# Side-chain chemistry at an antibody interface with biotin carboxyl carrier protein

A surface rich in charged side chains is already well served by water, so a binder must replace the interactions it displaces. The site considered here, on the biotin carboxyl carrier protein of acetyl-CoA carboxylase, poses this problem: its strands and loops mix many carboxylates with arginines and small nonpolar groups.

Target sequence: MAEIQSPLPGVFYRRPSPDKDPFVRDGDPVETGQVIGLIEVMKQFSEVQADTAGTLRAFEVEDGDMVNPGDVIAVVTES

Starting antibody Fv: VH: QITLKESGPTLVKPTQTLTLTCTVSGFDLSKIRVHWIRQPPGKALEWLGVILRKGSTKYNAAFMSRLTITKDNSKNQVVLTMNNMDPVDTATYYCARLILTISEEDYWGQGTLVTVSS VL: DIQMTQSPSSLSASVGDRVTITCKASQDIRNFLAWYQQKPGKAPKLLIYDASSRATGVPDRFSGSGYGTDFTFTISSLQPEDIATYFCQQSYDGKATFGQGTKLEIK

A model of the two together, with the target as the first chain:
């Protein structure tokens, strides 16, 4: 089991924009390097990527949540 | 050794608001998600909702119009608020940390019976 | 929300019998399914997670199987202490939806 942690402080988003589907949903498969969310800092966006392949078991944060470096974004069961 | 304990009134009158507190001991509340589940006497378990590590919530659609879950990490407390109680809401209410992966364990409170009656 | 339909609602069996309980999800939940045992006056106890994995300390007679929408829980040889109500529970959507329960009695 792996925890994907936030690399940056900022506002977390699960989707590329408010009117679009999430990058991935709870229960979806993910691949290494796959974008799973965004972090906004000063109106600039940084991608959060899965650092392992497997099943995304759950997100621990939602759209609009403030995160700090090291905060758990999601839990992945490695394949 | 995580423990969870529900506290609050055991008797509520119809139309009143129920407030229950789950006190978490032996672990940092900011690092776990906490569920609320209820069970009417002799009936099935009903999931009410969950509060995530950073405070976002998910609710059972059947209850979301009158249900609020909040938390205070500094007090290691999770609070359930349910508006407009009715006798059919009489149940044992549990707070729980449910297993997500093999590396985590399932922890339930002992439950508290809440009776809704005039 | 995802619905869990559990059957049967009650079951009576003899010591030593093989007992089977089923759950059906309203949509594909992969293996995100748990089975709980609940004795009167007690909180539920986790027996099976991820559809087929036994929790720590759970006897071998308890097993689970299934993937997607159809799931089965089996007690291979019923013991007197297995009198309880059994629930399935899905966690695919980050929620914790329970089935209606199966009350198991010894005849």
């Amino acid at each position: 089991m792996a925890e994907i942690q936030s690399p940056l402080p900022g506002v977390f988003y699960r989707r590329p924009s408010p009117d679009k589907d999430p990058f991935v949903r709870d229960g979806d498969p993910v691949e290494t390097g796959q974008v799973i969310g965004l972090i906004e800092v000063m109106k600039q966006f940084s991608e959060v990527q899965a650092d392992t392949a497997g099943t995304l078991r759950a997100f621990e944060v939602e759209d609009g949540d403030m995160v700090n470096p090291g905060d758990v974004i999601a839990v992945v069961t490695e394949s | 050794q995580i423990t969870l304990k529900e506290s609050g009134p055991t008797l509520v009158k119809p139309t009143q608001t129920l407030t229950l507190t789950c006190t978490v001991s032996g672990f940092d509340l900011s690092k776990i998600r906490v569920h609320w589940i209820r069970q009417p006497p002799g009936k099935a378990l009903e999931w009410l909702g969950v509060i995530l590590r950073k405070g976002s919530t998910k609710y059972n659609a059947a209850f979301m119009s009158r249900l609020t879950i909040t938390k205070d990490n500094s007090k290691n407390q999770v609070v359930l608020t349910m508006n407009n109680m009715d006798p059919v809401d009489t149940a044992t209410y549990y707070c729980a940390r449910l297993i997500l992966t093999i590396s985590e364990e399932d922890y339930w409170g002992q439950g508290t019976l809440v009776t809704v009656s005039s | 929300d995802i619905q869990m339909t559990q059957s049967p609602s009650s079951l009576s069996a003899s010591v030593g019998d093989r007992v089977t309980i089923t759950c059906k999800a309203s949509q594909d939940i992969r293996n995100f399914l748990a089975w709980y045992q609940q004795k009167p006056g007690k909180a539920p106890k986790l027996l099976i997670y991820d559809a087929s994995s036994r929790a720590t300390g759970v006897p071998d007679r308890f097993s689970g199987s299934g993937y997607g929408t159809d799931f089965t829980f089996t007690i291979s040889s019923l013991q007197p202490e297995d009198i309880a109500t059994y629930f399935c529970q899905q966690s695919y959507d980050g929620k914790a939806t329970f089935g209606q329960g199966t009350k198991l009695e010894i005849k």

Numbering runs sequentially along each chain. Antibody residues are labelled heavy or light, and all others belong to the target. Each mutant is compared with the parent sequence, the best design up to that point. All structures and outcomes are computed, and none has been tested experimentally.

## Mutant 1: light D93E

Light D93E, in CDR-L3, gives a large predicted gain. The original aspartate only grazes target Asp26. Glutamate forms a salt bridge with Arg14, rests against Arg25 and Asp26, and makes hydrogen bonds with Asp26 that involve the backbone of each partner. The extra methylene probably supplies the reach needed to engage this patch, outweighing repulsion from the nearby Asp26 carboxylate. The mutant becomes the parent sequence.

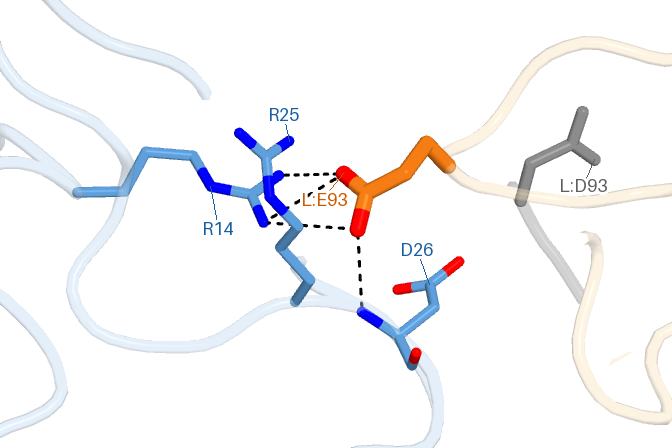
Light D93E, with the old side chain in gray, the new one in orange, and target Arg14, Arg25 and Asp26 in blue. These views use one predicted model apiece and draw its polar contacts as dashes; the text follows the consensus of the predictions, so the two can differ.

## Mutant 2: heavy S56R

With heavy S56R, in CDR-H2, the modelled interface improves. Serine lies against target Glu62 and hydrogen-bonds to Asp65. Arginine keeps the Glu62 contact, forms a salt bridge with Asp65 and donates a hydrogen bond to the Asp63 backbone. A long cation with several hydrogen-bond donors appears well suited to this acidic loop, and the change is carried forward.

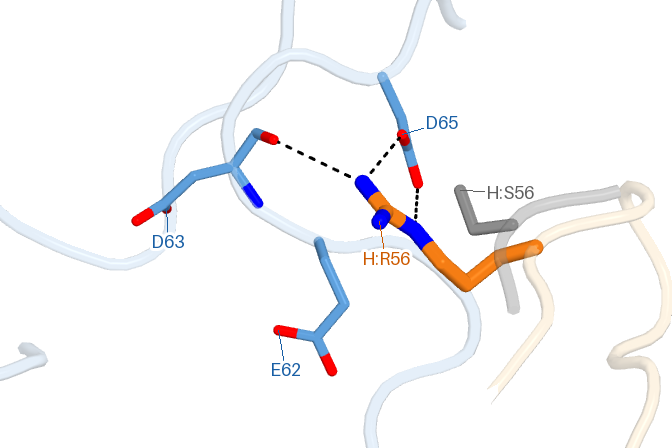
Heavy S56R beside target Glu62, Asp63 and Asp65.

## Mutant 3: heavy E104D

Heavy E104D, in CDR-H3, is computed to be neutral. Neither acid makes a lasting contact with the target, so shortening the side chain presumably has little to disturb. The parent sequence keeps glutamate.

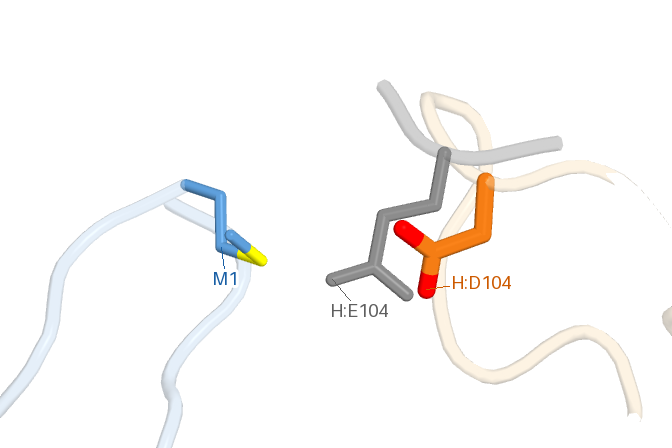
Heavy E104D, shown with target Met1.

## Mutant 4: light E93D

Light E93D is computed to be strongly unfavorable. Returning to aspartate gives up the salt bridge to target Arg14 and the contacts with Arg25 and Asp26, and nothing persistent replaces them. Since the charge is the same, the result points to side-chain length as the deciding property. Glutamate stays.

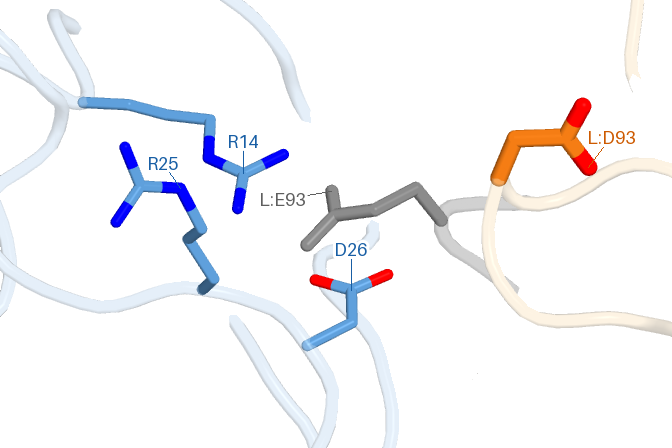
Light E93D with target Arg14, Arg25 and Asp26.

## Mutant 5: heavy L100V

Heavy L100V, in CDR-H3, leaves the prediction essentially unchanged. Leucine sits against target Arg57 and Ala58, and its backbone hydrogen-bonds to Arg57, whereas valine holds no stable contact. Neighboring heavy Thr101 meanwhile trades Met1 for Val75. The contacts do not readily explain why these losses cost so little. Leucine is retained.

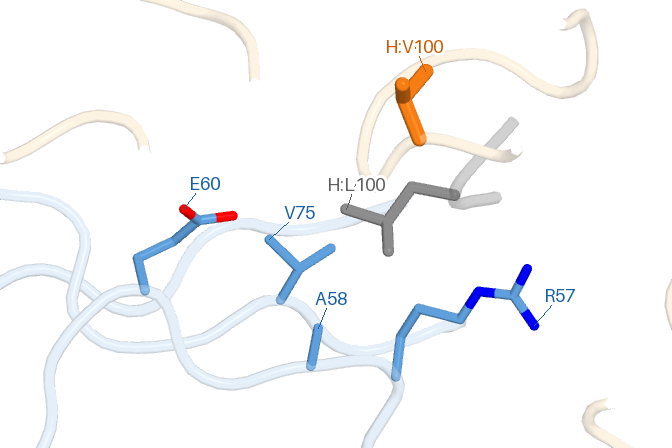
Heavy L100V with target Arg57, Ala58, Glu60 and Val75.

## Mutant 6: heavy R53L

Heavy R53L, in CDR-H2, produces a large predicted loss. Arginine forms salt bridges with target Glu3 and Glu60. Leucine still touches Glu60 and adds contact with Val72, but it cannot pair with a carboxylate. Nonpolar contact seems a poor substitute for charge pairing here, and the parent sequence stands.

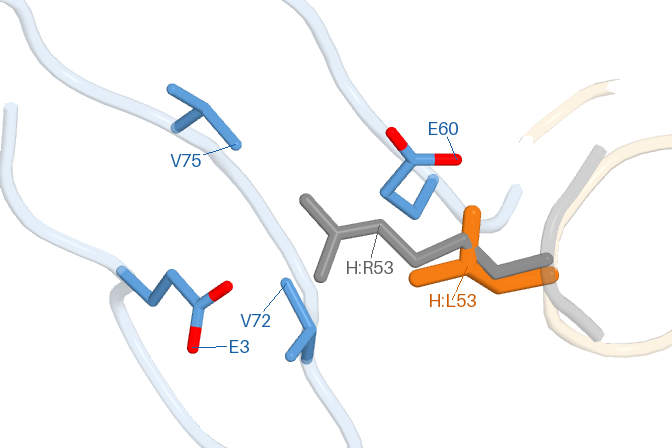
Heavy R53L among target Glu3, Glu60, Val72 and Val75.

## Mutant 7: heavy L52Y

Heavy L52Y, also in CDR-H2, makes the antibody less likely to bind, by the model. Either side chain lies against target Glu60, and the differences appear elsewhere. Heavy Arg53 gains contact with Val72 and heavy Ile102 with Glu3, but heavy Lys54 leaves Val61, heavy Thr101 leaves Met1, and light Glu93 loses its salt bridge to Arg14. The bulkier ring may shift how the whole antibody sits. Leucine remains.

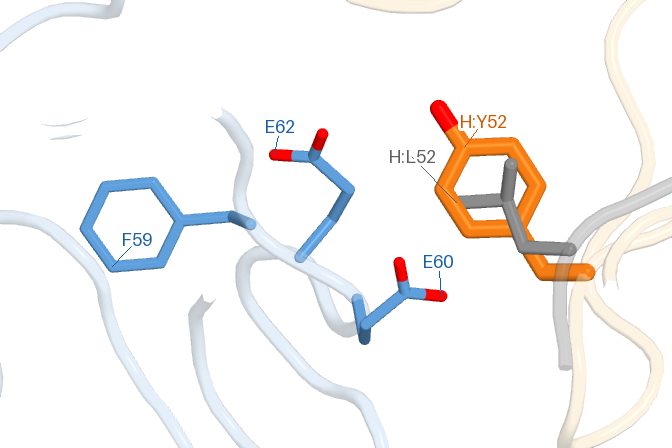
Heavy L52Y beside target Phe59, Glu60 and Glu62.

## Mutant 8: light D50Q

With light D50Q, in CDR-L2, the modelled interface deteriorates. Aspartate forms a salt bridge with target Arg57, which the neutral glutamine only brushes. Heavy Lys54 also loses contact with Val61. The likely cost is leaving Arg57 without its countercharge, and the change is dropped.

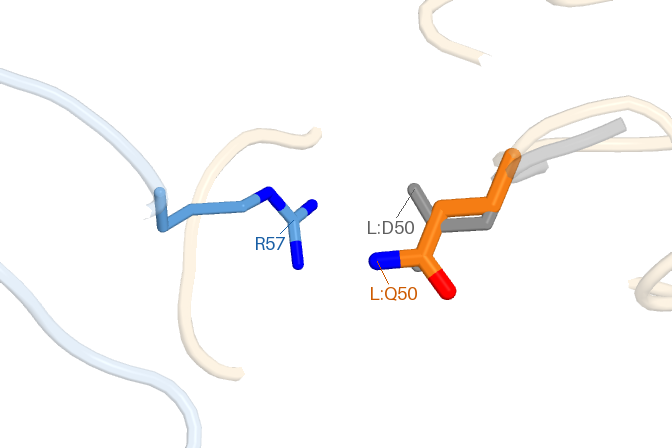
Light D50Q with target Arg57.

## Mutant 9: light Y92H

Light Y92H, in CDR-L3, is computed to be unfavorable. Tyrosine rests on target Asp26, and histidine keeps that contact while adding a hydrogen bond to the Asp26 backbone. The contacts alone do not account for the outcome, although a new hydrogen bond need not repay the cost of removing polar groups from water. Tyrosine is kept.

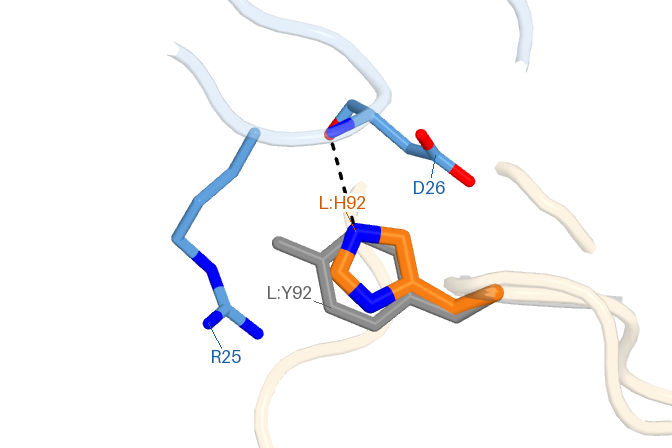
Light Y92H beside target Arg25 and Asp26.

## Mutant 10: heavy R53N

Heavy R53N leaves the antibody much less likely to bind, by the model. Asparagine touches target Glu60 but lacks the salt bridges that arginine makes to Glu3 and Glu60. Heavy Leu52 also parts from Glu60, and light Glu93 loses its links to Arg14 and the Asp26 backbone. That polar and nonpolar replacements both fare badly suggests a need for positive charge on a long side chain. Arginine stays.

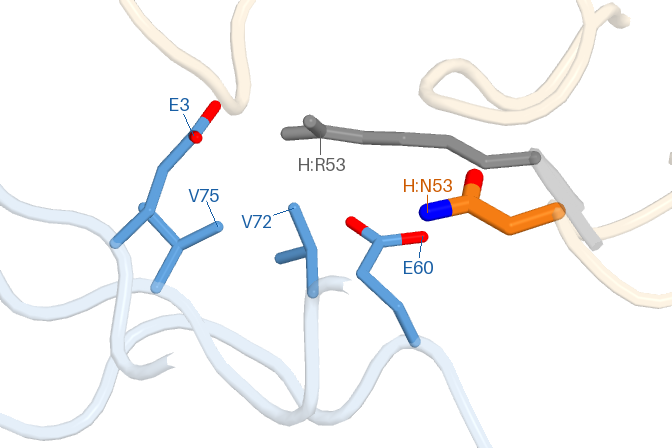
Heavy R53N with target Glu3, Glu60, Val72 and Val75.

## Mutant 11: heavy T101V

Heavy T101V, in CDR-H3, brings neither a predicted gain nor a loss. Threonine touches target Met1 and Arg57, while the similarly shaped valine touches only Met1. The hydroxyl group and the Arg57 contact therefore seem to contribute little. The parent sequence is unchanged.

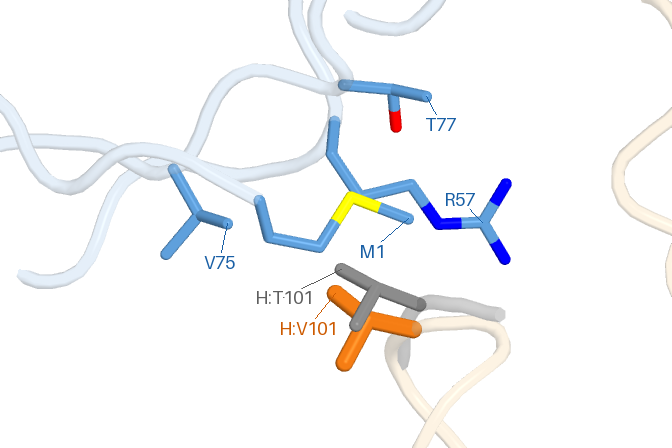
Heavy T101V with target Met1, Arg57, Val75 and Thr77.

## Mutant 12: heavy K54Y

Heavy K54Y, in CDR-H2, is computed to be favorable. Lysine lies against target Val61 and Asp71 and forms a salt bridge with the latter. Tyrosine instead spreads across Glu60, Asp71 and Val72 and hydrogen-bonds to the Val72 backbone, while heavy Arg53 regains contact with Val72. A broad ring with a polar tip apparently offers more here than a flexible ion pair. This mutant becomes the parent sequence.

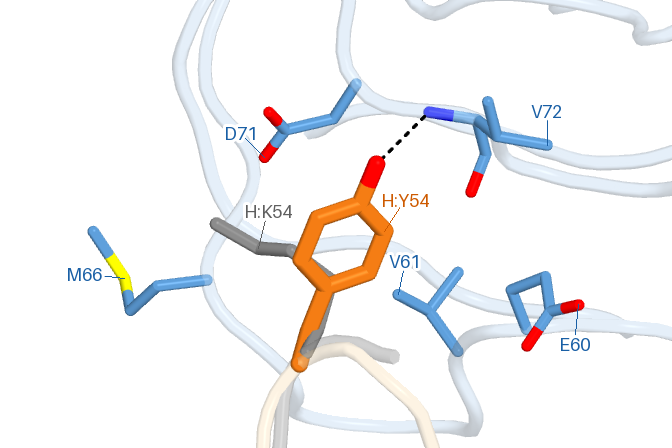
Heavy K54Y among target Glu60, Val61, Met66, Asp71 and Val72.

## Mutant 13: heavy Y54R

With heavy Y54R, the modelled interface deteriorates sharply. Arginine recovers the Val61 contact and Asp71 salt bridge seen with lysine, and it hydrogen-bonds to the target backbone at Met66. However, the tyrosine contacts with Glu60 and Val72 vanish, heavy Arg53 leaves Val72, and heavy Lys58 comes close to the like-charged Arg14. Shape seems to matter more than charge at this position, so tyrosine remains.

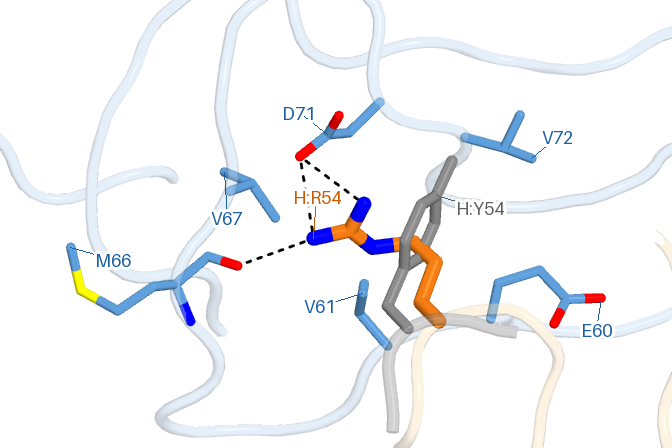
Heavy Y54R with target Glu60, Val61, Met66, Val67, Asp71 and Val72.

## Mutant 14: light D50K

Light D50K results in a predicted loss. Lysine lies alongside target Arg57, but it puts a positive charge where aspartate offers a salt bridge. The backbone hydrogen bond from heavy Leu100 to Arg57 and the heavy Thr101 contact with Met1 also disappear, although light Arg30 gains a hydrogen bond to the Asp26 backbone. Like the glutamine result, this argues for an acid opposite Arg57. Aspartate is retained.

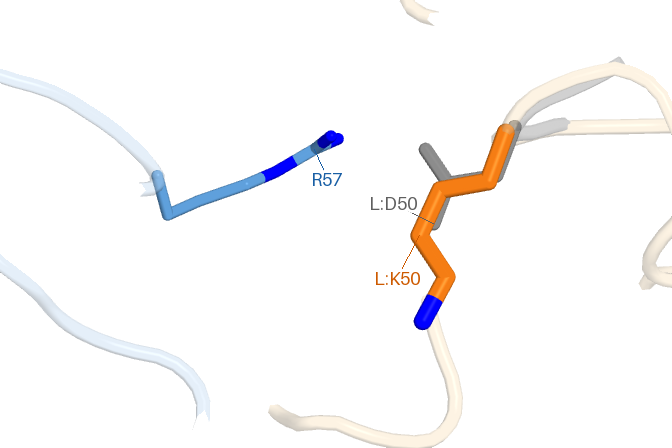
Light D50K beside target Arg57.

## Mutant 15: heavy R33M

Heavy R33M, in CDR-H1, is computed to be highly unfavorable. Arginine hydrogen-bonds to the backbone of target Phe59 and forms a salt bridge with Glu60, which methionine scarcely reaches. Heavy Thr101 also loses Met1, and light Glu93 loses Arg25. Methionine is long and flexible but has neither charge nor hydrogen-bond donors, which suggests that the guanidinium group does the work. The change is not kept.

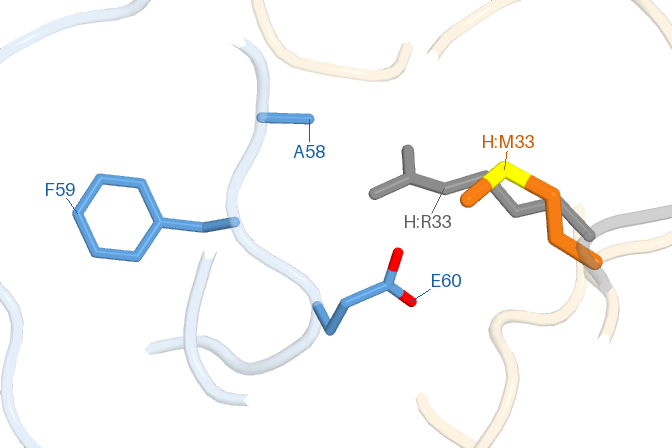
Heavy R33M with target Ala58, Phe59 and Glu60.

## Mutant 16: light F32G

After light F32G, in CDR-L1, the antibody is less likely to bind, by the model. The phenyl ring covers target Asp26, Gly27 and Arg57, whereas glycine makes no sustained contact. New contacts from heavy Leu100 to Arg57 and from light Arg30 to Gly27 apparently cannot make up for the missing surface. Phenylalanine stays.

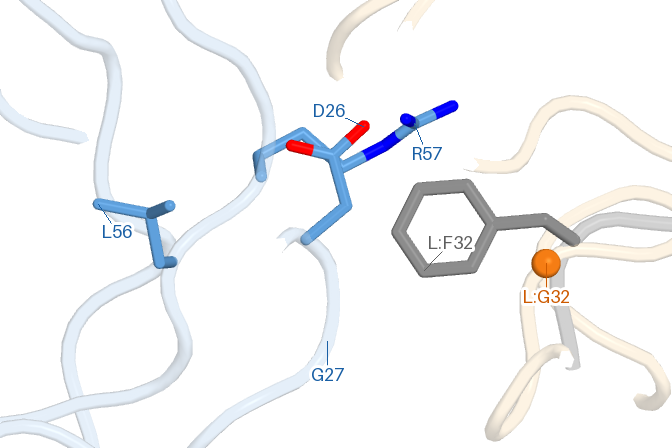
Light F32G with target Asp26, Gly27, Leu56 and Arg57.

## Mutant 17: heavy Y54N

Heavy Y54N gives a predicted loss. Asparagine hydrogen-bonds to target Asp65, but it forfeits the ring's contacts with Glu60, Asp71 and Val72, along with the bond to the Val72 backbone. A small amide probably cannot cover this patch, and the parent sequence keeps tyrosine.

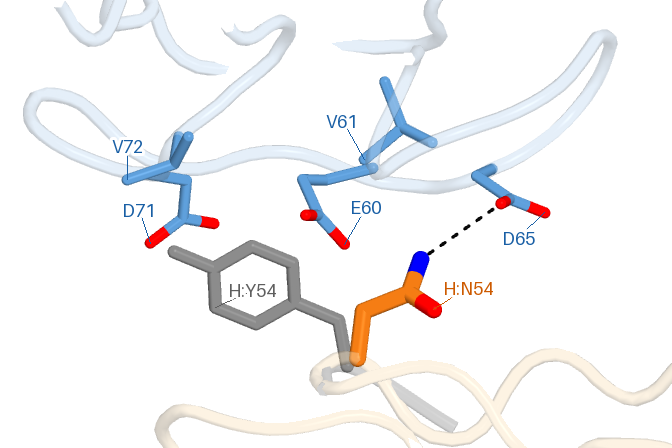
Heavy Y54N among target Glu60, Val61, Asp65, Asp71 and Val72.

## Mutant 18: light E93D

When light E93D is repeated, now in a parent sequence carrying heavy Tyr54, the modelled interface deteriorates greatly. Aspartate again fails to hold target Arg14, Arg25 and Asp26. Light Phe32 also loses Asp26 and heavy Lys58 no longer lies against Glu62, though light Arg30 gains a hydrogen bond to the Gly27 backbone. The reach of glutamate appears worth its proximity to the like-charged Asp26 and Glu62, and it is retained.

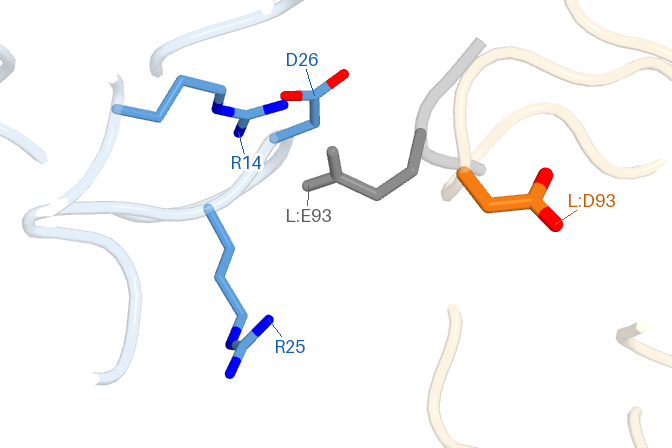
Light E93D, shown with target Arg14, Arg25 and Asp26.

## The resulting design

The best design of the series combines light D93E with heavy S56R+K54Y. It represents a large predicted gain over the start, and its interface is modelled with confidence.

Final sequence: VH: QITLKESGPTLVKPTQTLTLTCTVSGFDLSKIRVHWIRQPPGKALEWLGVILRYGRTKYNAAFMSRLTITKDNSKNQVVLTMNNMDPVDTATYYCARLILTISEEDYWGQGTLVTVSS VL: DIQMTQSPSSLSASVGDRVTITCKASQDIRNFLAWYQQKPGKAPKLLIYDASSRATGVPDRFSGSGYGTDFTFTISSLQPEDIATYFCQQSYEGKATFGQGTKLEIK

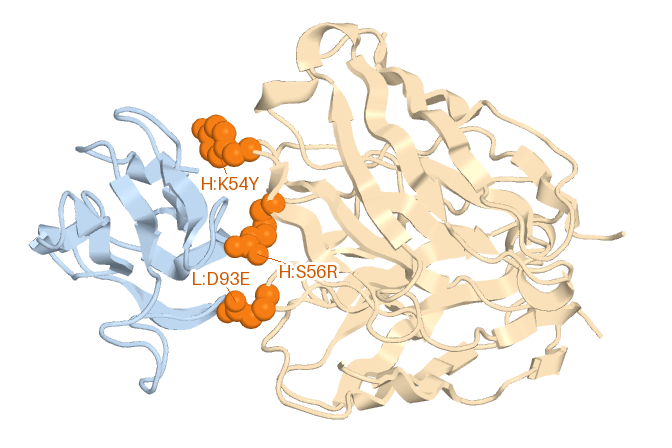
The whole final complex, with the target in pale blue, the antibody in pale orange, and side chains that differ from the start as orange spheres.

## What this target asks of a binder

The predictions favor arginines facing the target's acidic groups: heavy Arg33 at Glu60 and the Phe59 backbone, heavy Arg53 between Glu3 and Glu60, and heavy Arg56 at Asp65. The light chain supplies the opposite charge, with light Asp50 paired to Arg57 and light Glu93 long enough to reach Arg14.

Aromatic rings are favored at heavy Tyr54, over Glu60, Asp71 and Val72, and at light Phe32 and light Tyr92, around Asp26. Heavy position 52 does better with leucine than with the larger tyrosine. Heavy positions 100, 101 and 104 tolerate the conservative changes tried, without benefit.

By the model, a designer should avoid neutralizing heavy Arg33 or heavy Arg53, shortening light Glu93, removing or reversing the charge of light Asp50, and giving up the favored rings. Nor does every target carboxylate call for a cation: beside Asp71, a tyrosine that covers the surface is predicted to serve better than either lysine or arginine.